# Nanobody variants against arsenate reductase (glutaredoxin)

Target, arsenate reductase (glutaredoxin): MSYIYYHNPRCRKSRETLEFLKEKGVEPELFFYLKTPPSFSELKEVIEKLGIKPLELIRKNEKIYKEQFKGKDFTDDQWIEIMVENPKLIERPILITEEKAVIGRPKENVLELI

Starting nanobody (VHH): QWQLVESGGGLVQAGGSLRLSCTASGFTISGYRGGWYRQTAGNEREWVAFISLLGVTMYADSVKGRFTISRDNAKNTVYLQMNSLKPEDTAVYYCATGREGVNLETGAADYWGQGTPVTVSS

Co-folded model of the target and the binder:
Amino acid sequence: MSYIYYHNPRCRKSRETLEFLKEKGVEPELFFYLKTPPSFSELKEVIEKLGIKPLELIRKNEKIYKEQFKGKDFTDDQWIEIMVENPKLIERPILITEEKAVIGRPKENVLELI
Amino acid sequence: QWQLVESGGGLVQAGGSLRLSCTASGFTISGYRGGWYRQTAGNEREWVAFISLLGVTMYADSVKGRFTISRDNAKNTVYLQMNSLKPEDTAVYYCATGREGVNLETGAADYWGQGTPVTVSS
Repeated sequence: MSYIYYHNPRCRKSRETLEFLKEKGVEPELFFYLKTPPSFSELKEVIEKLGIKPLELIRKNEKIYKEQFKGKDFTDDQWIEIMVENPKLIERPILITEEKAVIGRPKENVLELI
Repeated sequence: QWQLVESGGGLVQAGGSLRLSCTASGFTISGYRGGWYRQTAGNEREWVAFISLLGVTMYADSVKGRFTISRDNAKNTVYLQMNSLKPEDTAVYYCATGREGVNLETGAADYWGQGTPVTVSS
């Protein structure tokens, strides 16, 4: 079974959820999305697997979101563009399989896919 | 071959305005995902403004509310309208783009213009 994991090593939840996966015998392929951002099509596919609206994936505590994007009536594809251009806006961690994805907050959410 | 040519720089008094132009050749500006950067002597280039393929604009904190990026597909040109200029806006201004856009966090882009100098006197 193939797993991809959107990881930020500076994020406590991202580290904690990864350790939880290892305790369950799962070693996902790590994707360091801040260093190498996903493409538009890659992120769109992840969001489809998550089954959410793109805006729900945005970390709304970020300064650039609050100052430049909050309250604006962007399309779903425009929200995806915003995250691709500002990868720090992407909520993490994300565990991804071929068919489904979950946000690993709380870490127990990953049990849905393993 | 993709090329970007900046123009419109010059000397202006503090509080004044300039409009920079970035004209594309070798591709249509409707595919332009990128923006404007600036560089002062002895420093790294810094991001100033960005426009996405679908027309989303965003700005560095230092210029938000004073600068406006726009695109004119008929003229194959991206503009930077700079209002309320301050001496700290003095820099060489570059436009930049890439096929996947630019990386606002690292400042990486595939194609750069030659730069147009802007001097804001006090």

Residues are numbered sequentially along each chain, without an antibody numbering scheme. All structures and binding effects here are computed, and none comes from experiment.

The site is largely helical and rich in acidic side chains. One stretch of the target presents Asp77, Gln78, Glu81, Ile82 and Glu85, and another presents Lys63, Glu67, Gln68 and Phe69, with Phe74 in the loop between them.

The starting nanobody meets this surface mainly through its second binding loop, CDR2, which reaches from target Asp77 and Glu81 across to Gln68. Binder framework residues Asp61 and Lys64 add polar contacts. Each trial is compared with the current lead, the best design so far, which is initially the starting nanobody.

## Trial 1: V56T

The CDR2 swap V56T sharply decreases predicted affinity. Binder Val56 rests against target Phe74, Gln78 and Ile82, whereas the variant cannot be placed reliably on the target. Threonine has nearly the shape of valine but replaces a methyl with a hydroxyl, so the likely cost is a polar group in a mostly hydrophobic patch. Val56 stays.

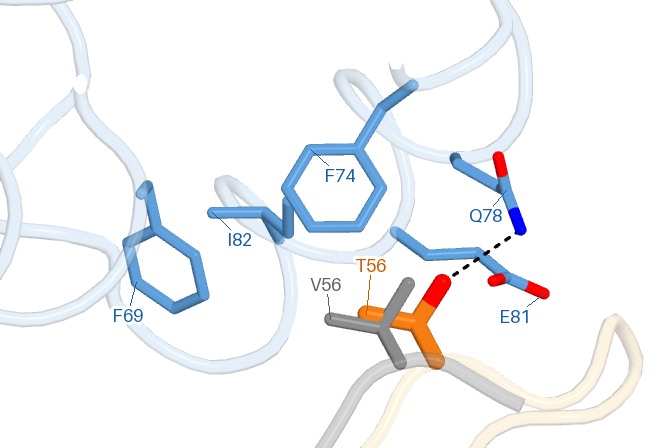
V56T with target Phe69, Phe74, Gln78, Glu81 and Ile82, showing the old side chain in gray, the new one in orange and target residues in blue. Throughout, dashed lines are the polar contacts of just the one model drawn; the text follows the consensus of the predictions, so the two can differ.

## Trial 2: S52R and Y59H

With S52R and Y59H together in CDR2, predicted affinity decreases greatly. In the current lead, binder Ser52 hydrogen-bonds to target Glu81, and the backbone of binder Tyr59 bonds to target Gln68. The variant has no dependable binding geometry and is dropped. Arginine may be too long here despite its complementary charge, but the effects of the two swaps cannot be separated.

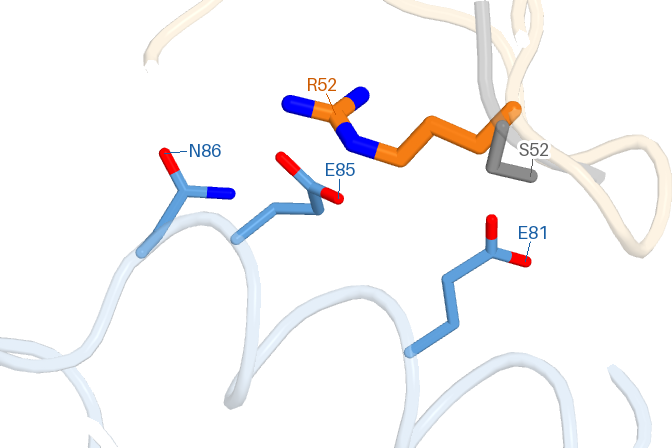
S52R beside target Glu81, Glu85 and Asn86.

## Trial 3: E100P and E105D

Pairing E100P with E105D in CDR3 brings a large decrease in predicted affinity. Binder Glu100 only grazes target Ser39 and Glu85, and binder Glu105 brushes target Leu34, Pro87 and Lys88. Such light contacts do not explain why the variant lacks a convincing placement. Proline restricts the backbone and could alter the loop's shape. Neither swap is kept.

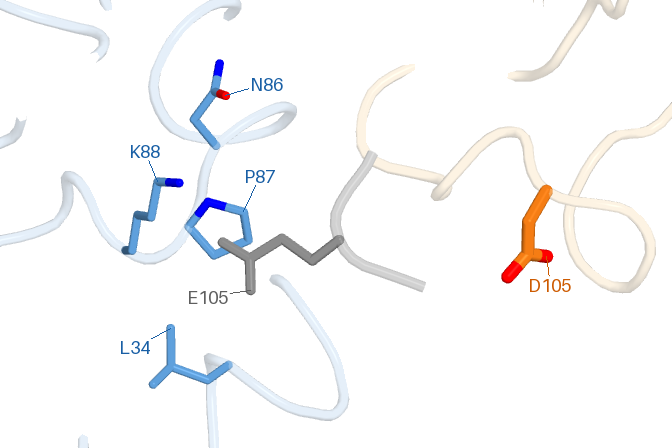
E105D laid onto the earlier design's pose, near target Leu34, Asn86, Pro87 and Lys88.

## Trial 4: L54I

Predicted affinity decreases steeply with L54I in CDR2. Binder Leu54 lies against target Asp77, Gln78 and Glu81, and its backbone hydrogen-bonds to the latter two. With isoleucine, no trustworthy complex emerges. The side chains match in size and are both hydrophobic, so shape is the probable issue: isoleucine branches next to the backbone and may disturb those bonds. Leu54 remains.

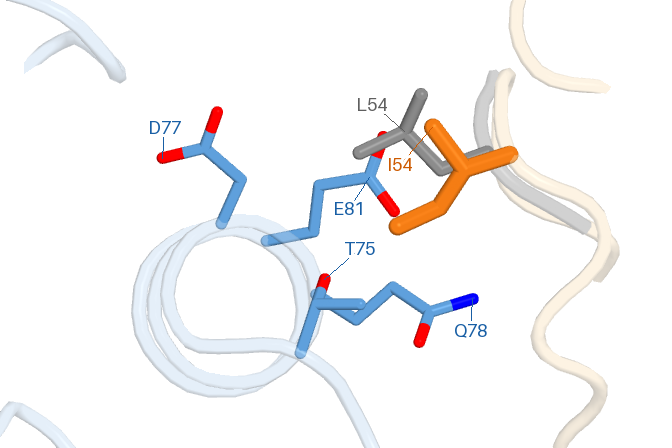
L54I superimposed on the earlier design's pose, with target Thr75, Asp77, Gln78 and Glu81.

## Trial 5: Y59L and G101E

Y59L in CDR2 and G101E in CDR3 leave predicted affinity about the same. Binder Leu59 keeps the backbone hydrogen bond to target Gln68, which suggests that the tyrosine ring is dispensable. Binder Gly101 skims target Glu85, while Glu101 finds no lasting partner. Elsewhere, binder Arg33 gains a salt bridge to Glu85, but with no net benefit the current lead stands.

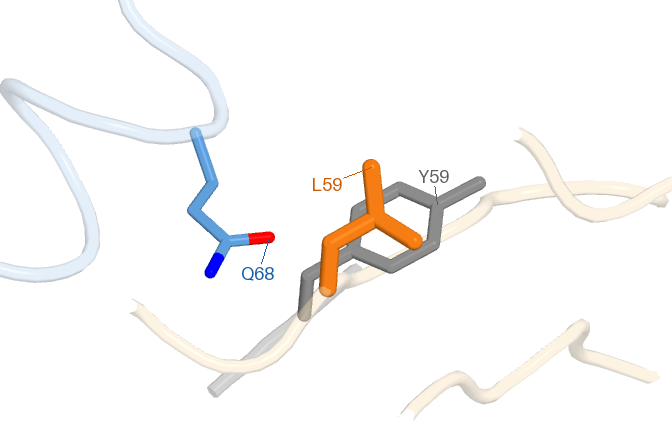
Y59L next to target Gln68.

## Trial 6: L54N and Y59S

Combining the CDR2 swaps L54N and Y59S strongly decreases predicted affinity. The variant's placement is too uncertain to assign contacts, and it is set aside. Polar asparagine may be a poor substitute where binder Leu54 lies along target Asp77, Gln78 and Glu81. Serine at binder position 59 could in principle keep the backbone bond to target Gln68, though this pair alone cannot apportion the loss.

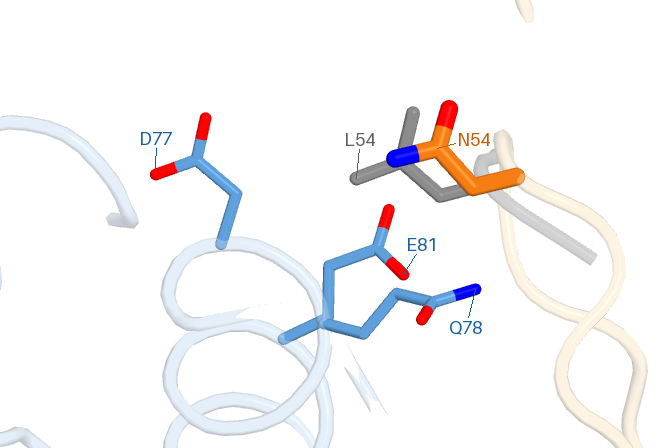
L54N laid onto the earlier design's pose, beside target Asp77, Gln78 and Glu81.

## Trial 7: E105D

On its own, E105D decreases predicted affinity. Aspartate keeps the charge but is one methylene shorter, and the variant settles into no reliable orientation. The faint contacts of binder Glu105 with target Leu34, Pro87 and Lys88 offer little explanation. The loss is smaller than in trial 3, which suggests that E100P added a cost there. Glu105 is retained.

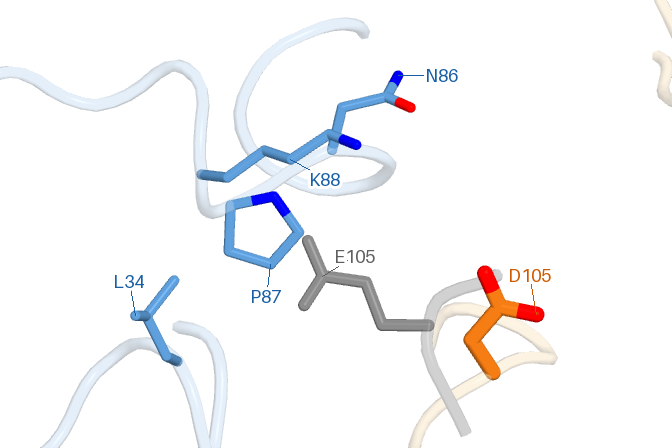
E105D with target Leu34, Asn86, Pro87 and Lys88.

## Trial 8: F50N

Predicted affinity increases with the CDR2 swap F50N. Binder Phe50 leans on target Glu85, whereas Asn50 makes no persistent contact. The nanobody shifts, however: its CDR1 residue Arg33 now lies against Glu85 and forms a salt bridge with it, and its Val56 reaches target Phe69.

The gain therefore seems indirect, with removal of the ring perhaps letting a positive side chain approach the acidic one. The F50N variant becomes the current lead.

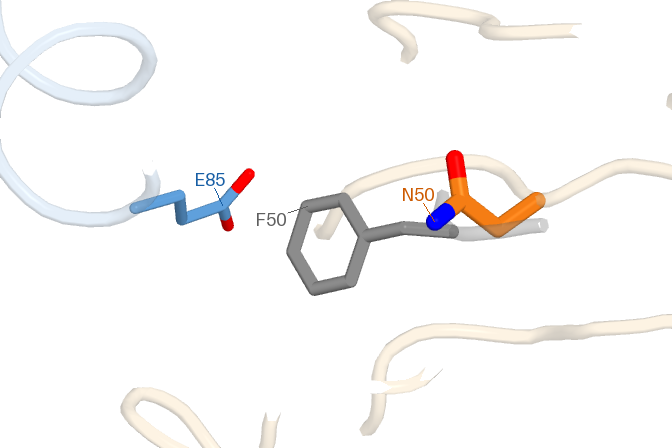
F50N beside target Glu85.

## Trial 9: S52L and L104R

Adding S52L in CDR2 and L104R in CDR3 leaves predicted affinity essentially unchanged. Binder position 52 trades its hydrogen bond to target Glu81 for side-chain packing against Glu81 and Glu85. Binder Leu104 has no stable partner, while Arg104 hydrogen-bonds to target Asn86.

Around target Glu85, binder Asn50 gains a hydrogen bond and Met58 gains packing, but Arg33 loses its packing. Met58 also leaves target Gln68. These exchanges may roughly cancel, and the F50N variant remains the current lead.

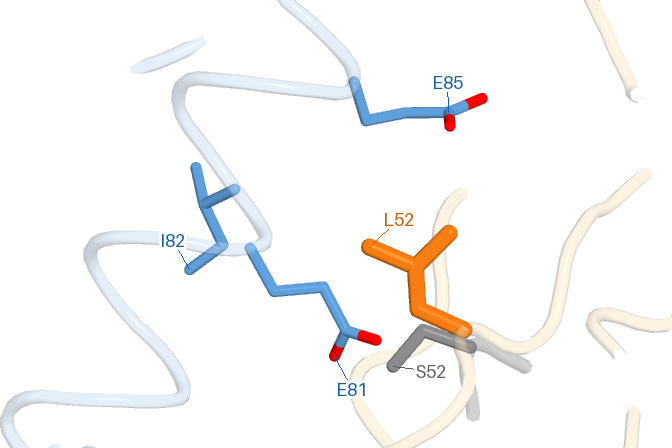
S52L with target Glu81, Ile82 and Glu85.

## Trial 10: S52L, N103R and L104R

When S52L and L104R are joined by N103R in CDR3, predicted affinity increases. Binder Asn103 has no regular contact, but Arg103 lies against target Pro37. Binder Leu52 again meets target Glu81 and Glu85, and Arg104 bonds to target Asn86, although it sits near the like charge of target Lys88. The nanobody shifts, the exchanges around Glu85 recur, and binder Asp61 regains the salt bridge to target Lys63 seen at the start.

Only N103R separates this variant from trial 9, so it accounts for the gain in this background. Arginine's long chain plausibly supplies the reach to meet the proline ring. All three swaps join F50N in the current lead.

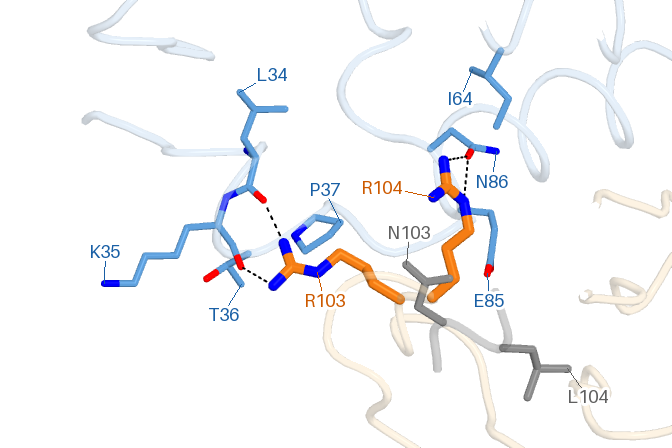
N103R and L104R among target residues including Leu34, Pro37, Ile64, Glu85 and Asn86.

## Trial 11: N50K and L52G

A large decrease in predicted affinity follows the CDR2 swaps N50K and L52G. In the current lead, binder Asn50 hydrogen-bonds to target Glu85, and binder Leu52 covers Glu81 and Glu85. The variant yields no credible complex. Glycine removes the packing side chain and loosens the backbone, while lysine may crowd a region already served by binder Arg33. Either could be responsible, and neither is kept.

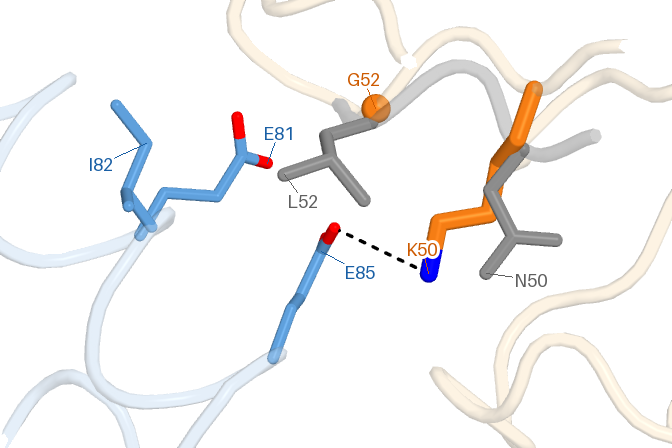
L52G and N50K near target Glu81, Ile82 and Glu85.

## Trial 12: N50F and L53V

Together, N50F and L53V in CDR2 greatly increase predicted affinity. The restored binder Phe50 gives up asparagine's hydrogen bond and only brushes target Glu85. Binder Val53 keeps the backbone bond that leucine made to target Glu81. The added contacts lie elsewhere: binder Arg33 and Arg104 both press against Glu85, and Arg104 also hydrogen-bonds to its backbone.

Better seating of these arginines may explain the gain, but neither swap can be credited alone. Since removing Phe50 helped in trial 8, either its effect depends on its neighbors or L53V outweighs its cost. This variant becomes the current lead.

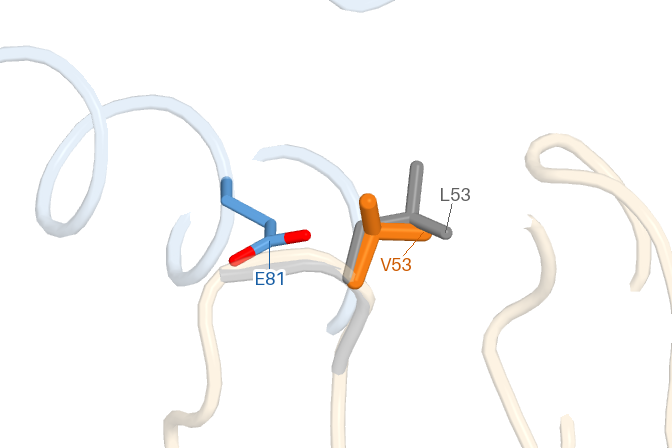
L53V next to target Glu81.

## Trial 13: L54N

L54N alone sharply decreases predicted affinity. Binder Leu54 still lies along target Asp77, Gln78 and Glu81 in the current lead, with its backbone bonds intact, whereas the asparagine variant cannot be positioned with confidence. Asparagine branches at the same point as leucine but is polar. Taken with L54I, this suggests that the position needs both leucine's shape and its nonpolar surface, so Leu54 stays.

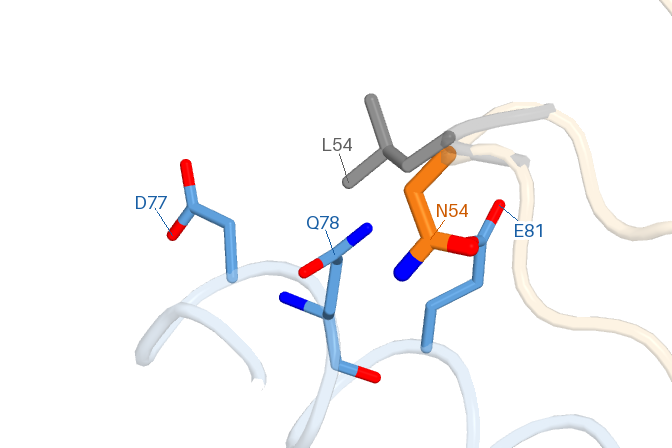
L54N overlaid on the earlier design's pose, with target Asp77, Gln78 and Glu81.

## Trial 14: M58F, R104Y and E105R

Predicted affinity decreases greatly with M58F in CDR2 plus R104Y and E105R in CDR3. Binder Phe58 keeps methionine's contacts with target Phe69 and Glu85 and adds Ile64. Binder Arg105 grazes that same isoleucine, where Glu105 had no lasting contact.

Binder Tyr104 still lies against Glu85 and bonds to target Asn86, but it lacks arginine's salt bridge to Glu85 and the hydrogen bond to that residue's backbone. Losing these is a plausible cause, although no swap is isolated. The current lead is unchanged.

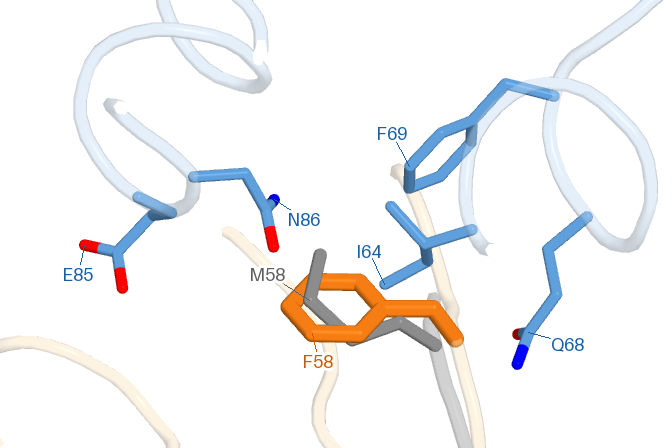
M58F with target Ile64, Gln68, Phe69, Glu85 and Asn86.

## Trial 15: G34V, V53S and R104M

The swaps G34V, V53S and R104M, one in each CDR, produce a steep decrease in predicted affinity. Binder position 34 makes no consistent target contact as glycine or valine, though added bulk could affect the nanobody internally. Binder Ser53 keeps the backbone bond to target Glu81 and also bonds to it through its side chain.

Binder Met104 merely skims target Glu85, losing arginine's salt bridge and its hydrogen bonds to Glu85 and Asn86. This fits a need for a charged hydrogen-bond donor at 104, but the other swaps may contribute. None is carried forward.

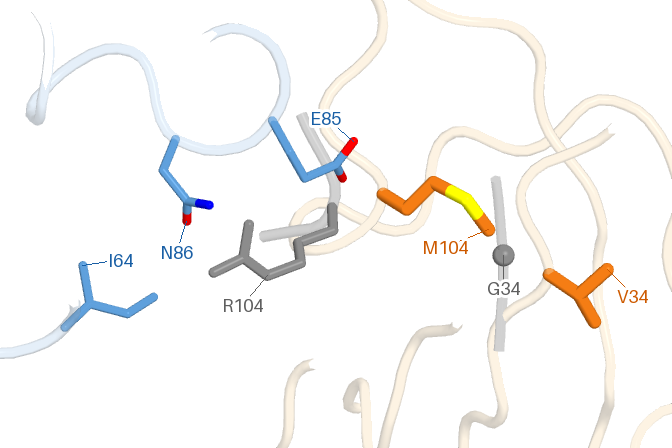
R104M and G34V, shown with target Ile64, Glu85 and Asn86.

## Trial 16: G55A and R104K

With G55A in CDR2 and R104K in CDR3, predicted affinity decreases. Binder position 55 touches target Glu81 only lightly in either form. Binder Lys104 still lies against target Glu85, bonds to it through its own backbone and hydrogen-bonds to target Asn86, but the salt bridge is absent.

Farther away, binder Val56 loses target Phe69, and binder Lys64 and Glu100 lose their bonds to the backbones of target Glu67 and Phe40, respectively. Lysine may not reproduce the geometry of arginine's broad guanidinium group, or alanine may strain the CDR2 turn. Both swaps are dropped.

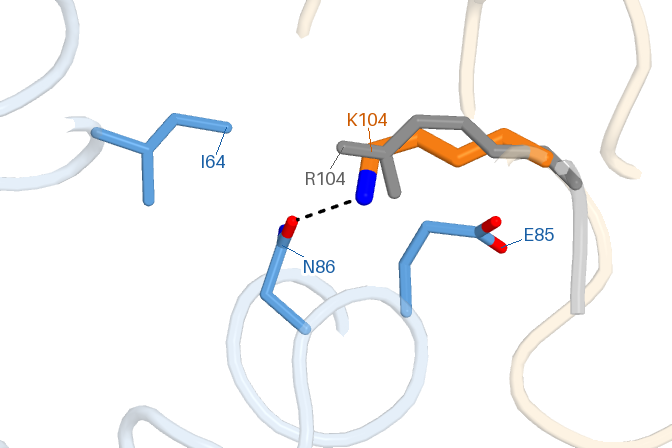
R104K beside target Ile64, Glu85 and Asn86.

## Trial 17: L54V and M58L

The CDR2 pair L54V and M58L strongly decreases predicted affinity. In the current lead, binder Leu54 contacts target Asp77, Gln78 and Glu81, and binder Met58 spans target Phe69 and Glu85. The variant has no dependable placement and is not kept. Valine, like isoleucine, branches next to the backbone and may fit poorly for the same reason, though replacing the flexible methionine could also matter.

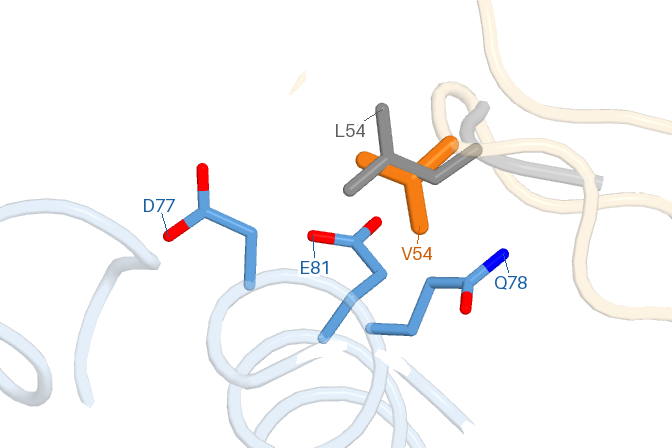
L54V laid onto the earlier design's pose, near target Asp77, Gln78 and Glu81.

## The design with S52L, L53V, N103R and L104R

The best design overall is the variant from trial 12, with far higher predicted affinity than the start and a confidently modelled interface. It carries S52L, L53V, N103R and L104R, and position 50 is back to phenylalanine.

Final sequence: QWQLVESGGGLVQAGGSLRLSCTASGFTISGYRGGWYRQTAGNEREWVAFILVLGVTMYADSVKGRFTISRDNAKNTVYLQMNSLKPEDTAVYYCATGREGVRRETGAADYWGQGTPVTVSS

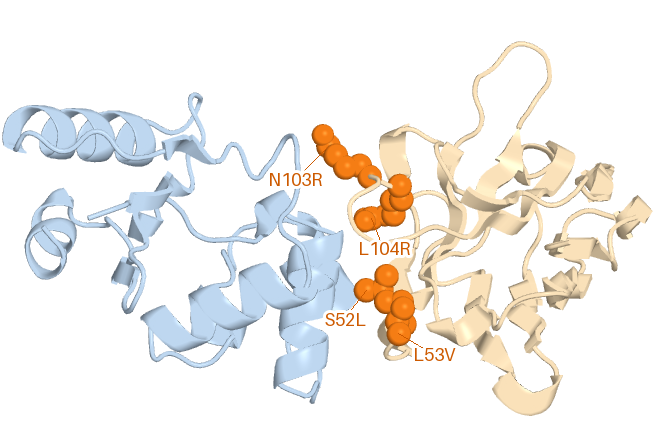
The whole final complex, with the target in pale blue, the binder in pale orange and side chains that differ from the start as orange spheres.

## What this target wants from a binder

The predictions favor a CDR2 that lays nonpolar side chains along the target's acidic helix while hydrogen-bonding through its backbone. Binder Leu52 and Leu54 supply packing, and the backbones of Val53 and Leu54 engage target Glu81, with Leu54 also bonding to Gln78. Binder Val56 covers target Phe69, Phe74 and Ile82, with Met58 alongside. Binder Tyr59, Asp61 and Lys64 hold the neighboring helix, and position 59 appears to tolerate leucine.

They also favor well-placed arginines: binder Arg33 and Arg104 pair with target Glu85, Arg104 also reaches Asn86, and Arg103 rests on target Pro37. Positive charge alone seems insufficient, since variants containing S52R, N50K or E105R all lose predicted affinity, albeit alongside other swaps. The preference at binder position 50 remains unresolved.

The clearest changes to avoid in the binder are isoleucine or asparagine at 54, threonine at 56 and, in the starting background, aspartate at 105. Every variant that replaces Arg104 also ranks lower, though none tests that change alone. Even conservative swaps can carry a large predicted cost at this site when they alter branching or polarity.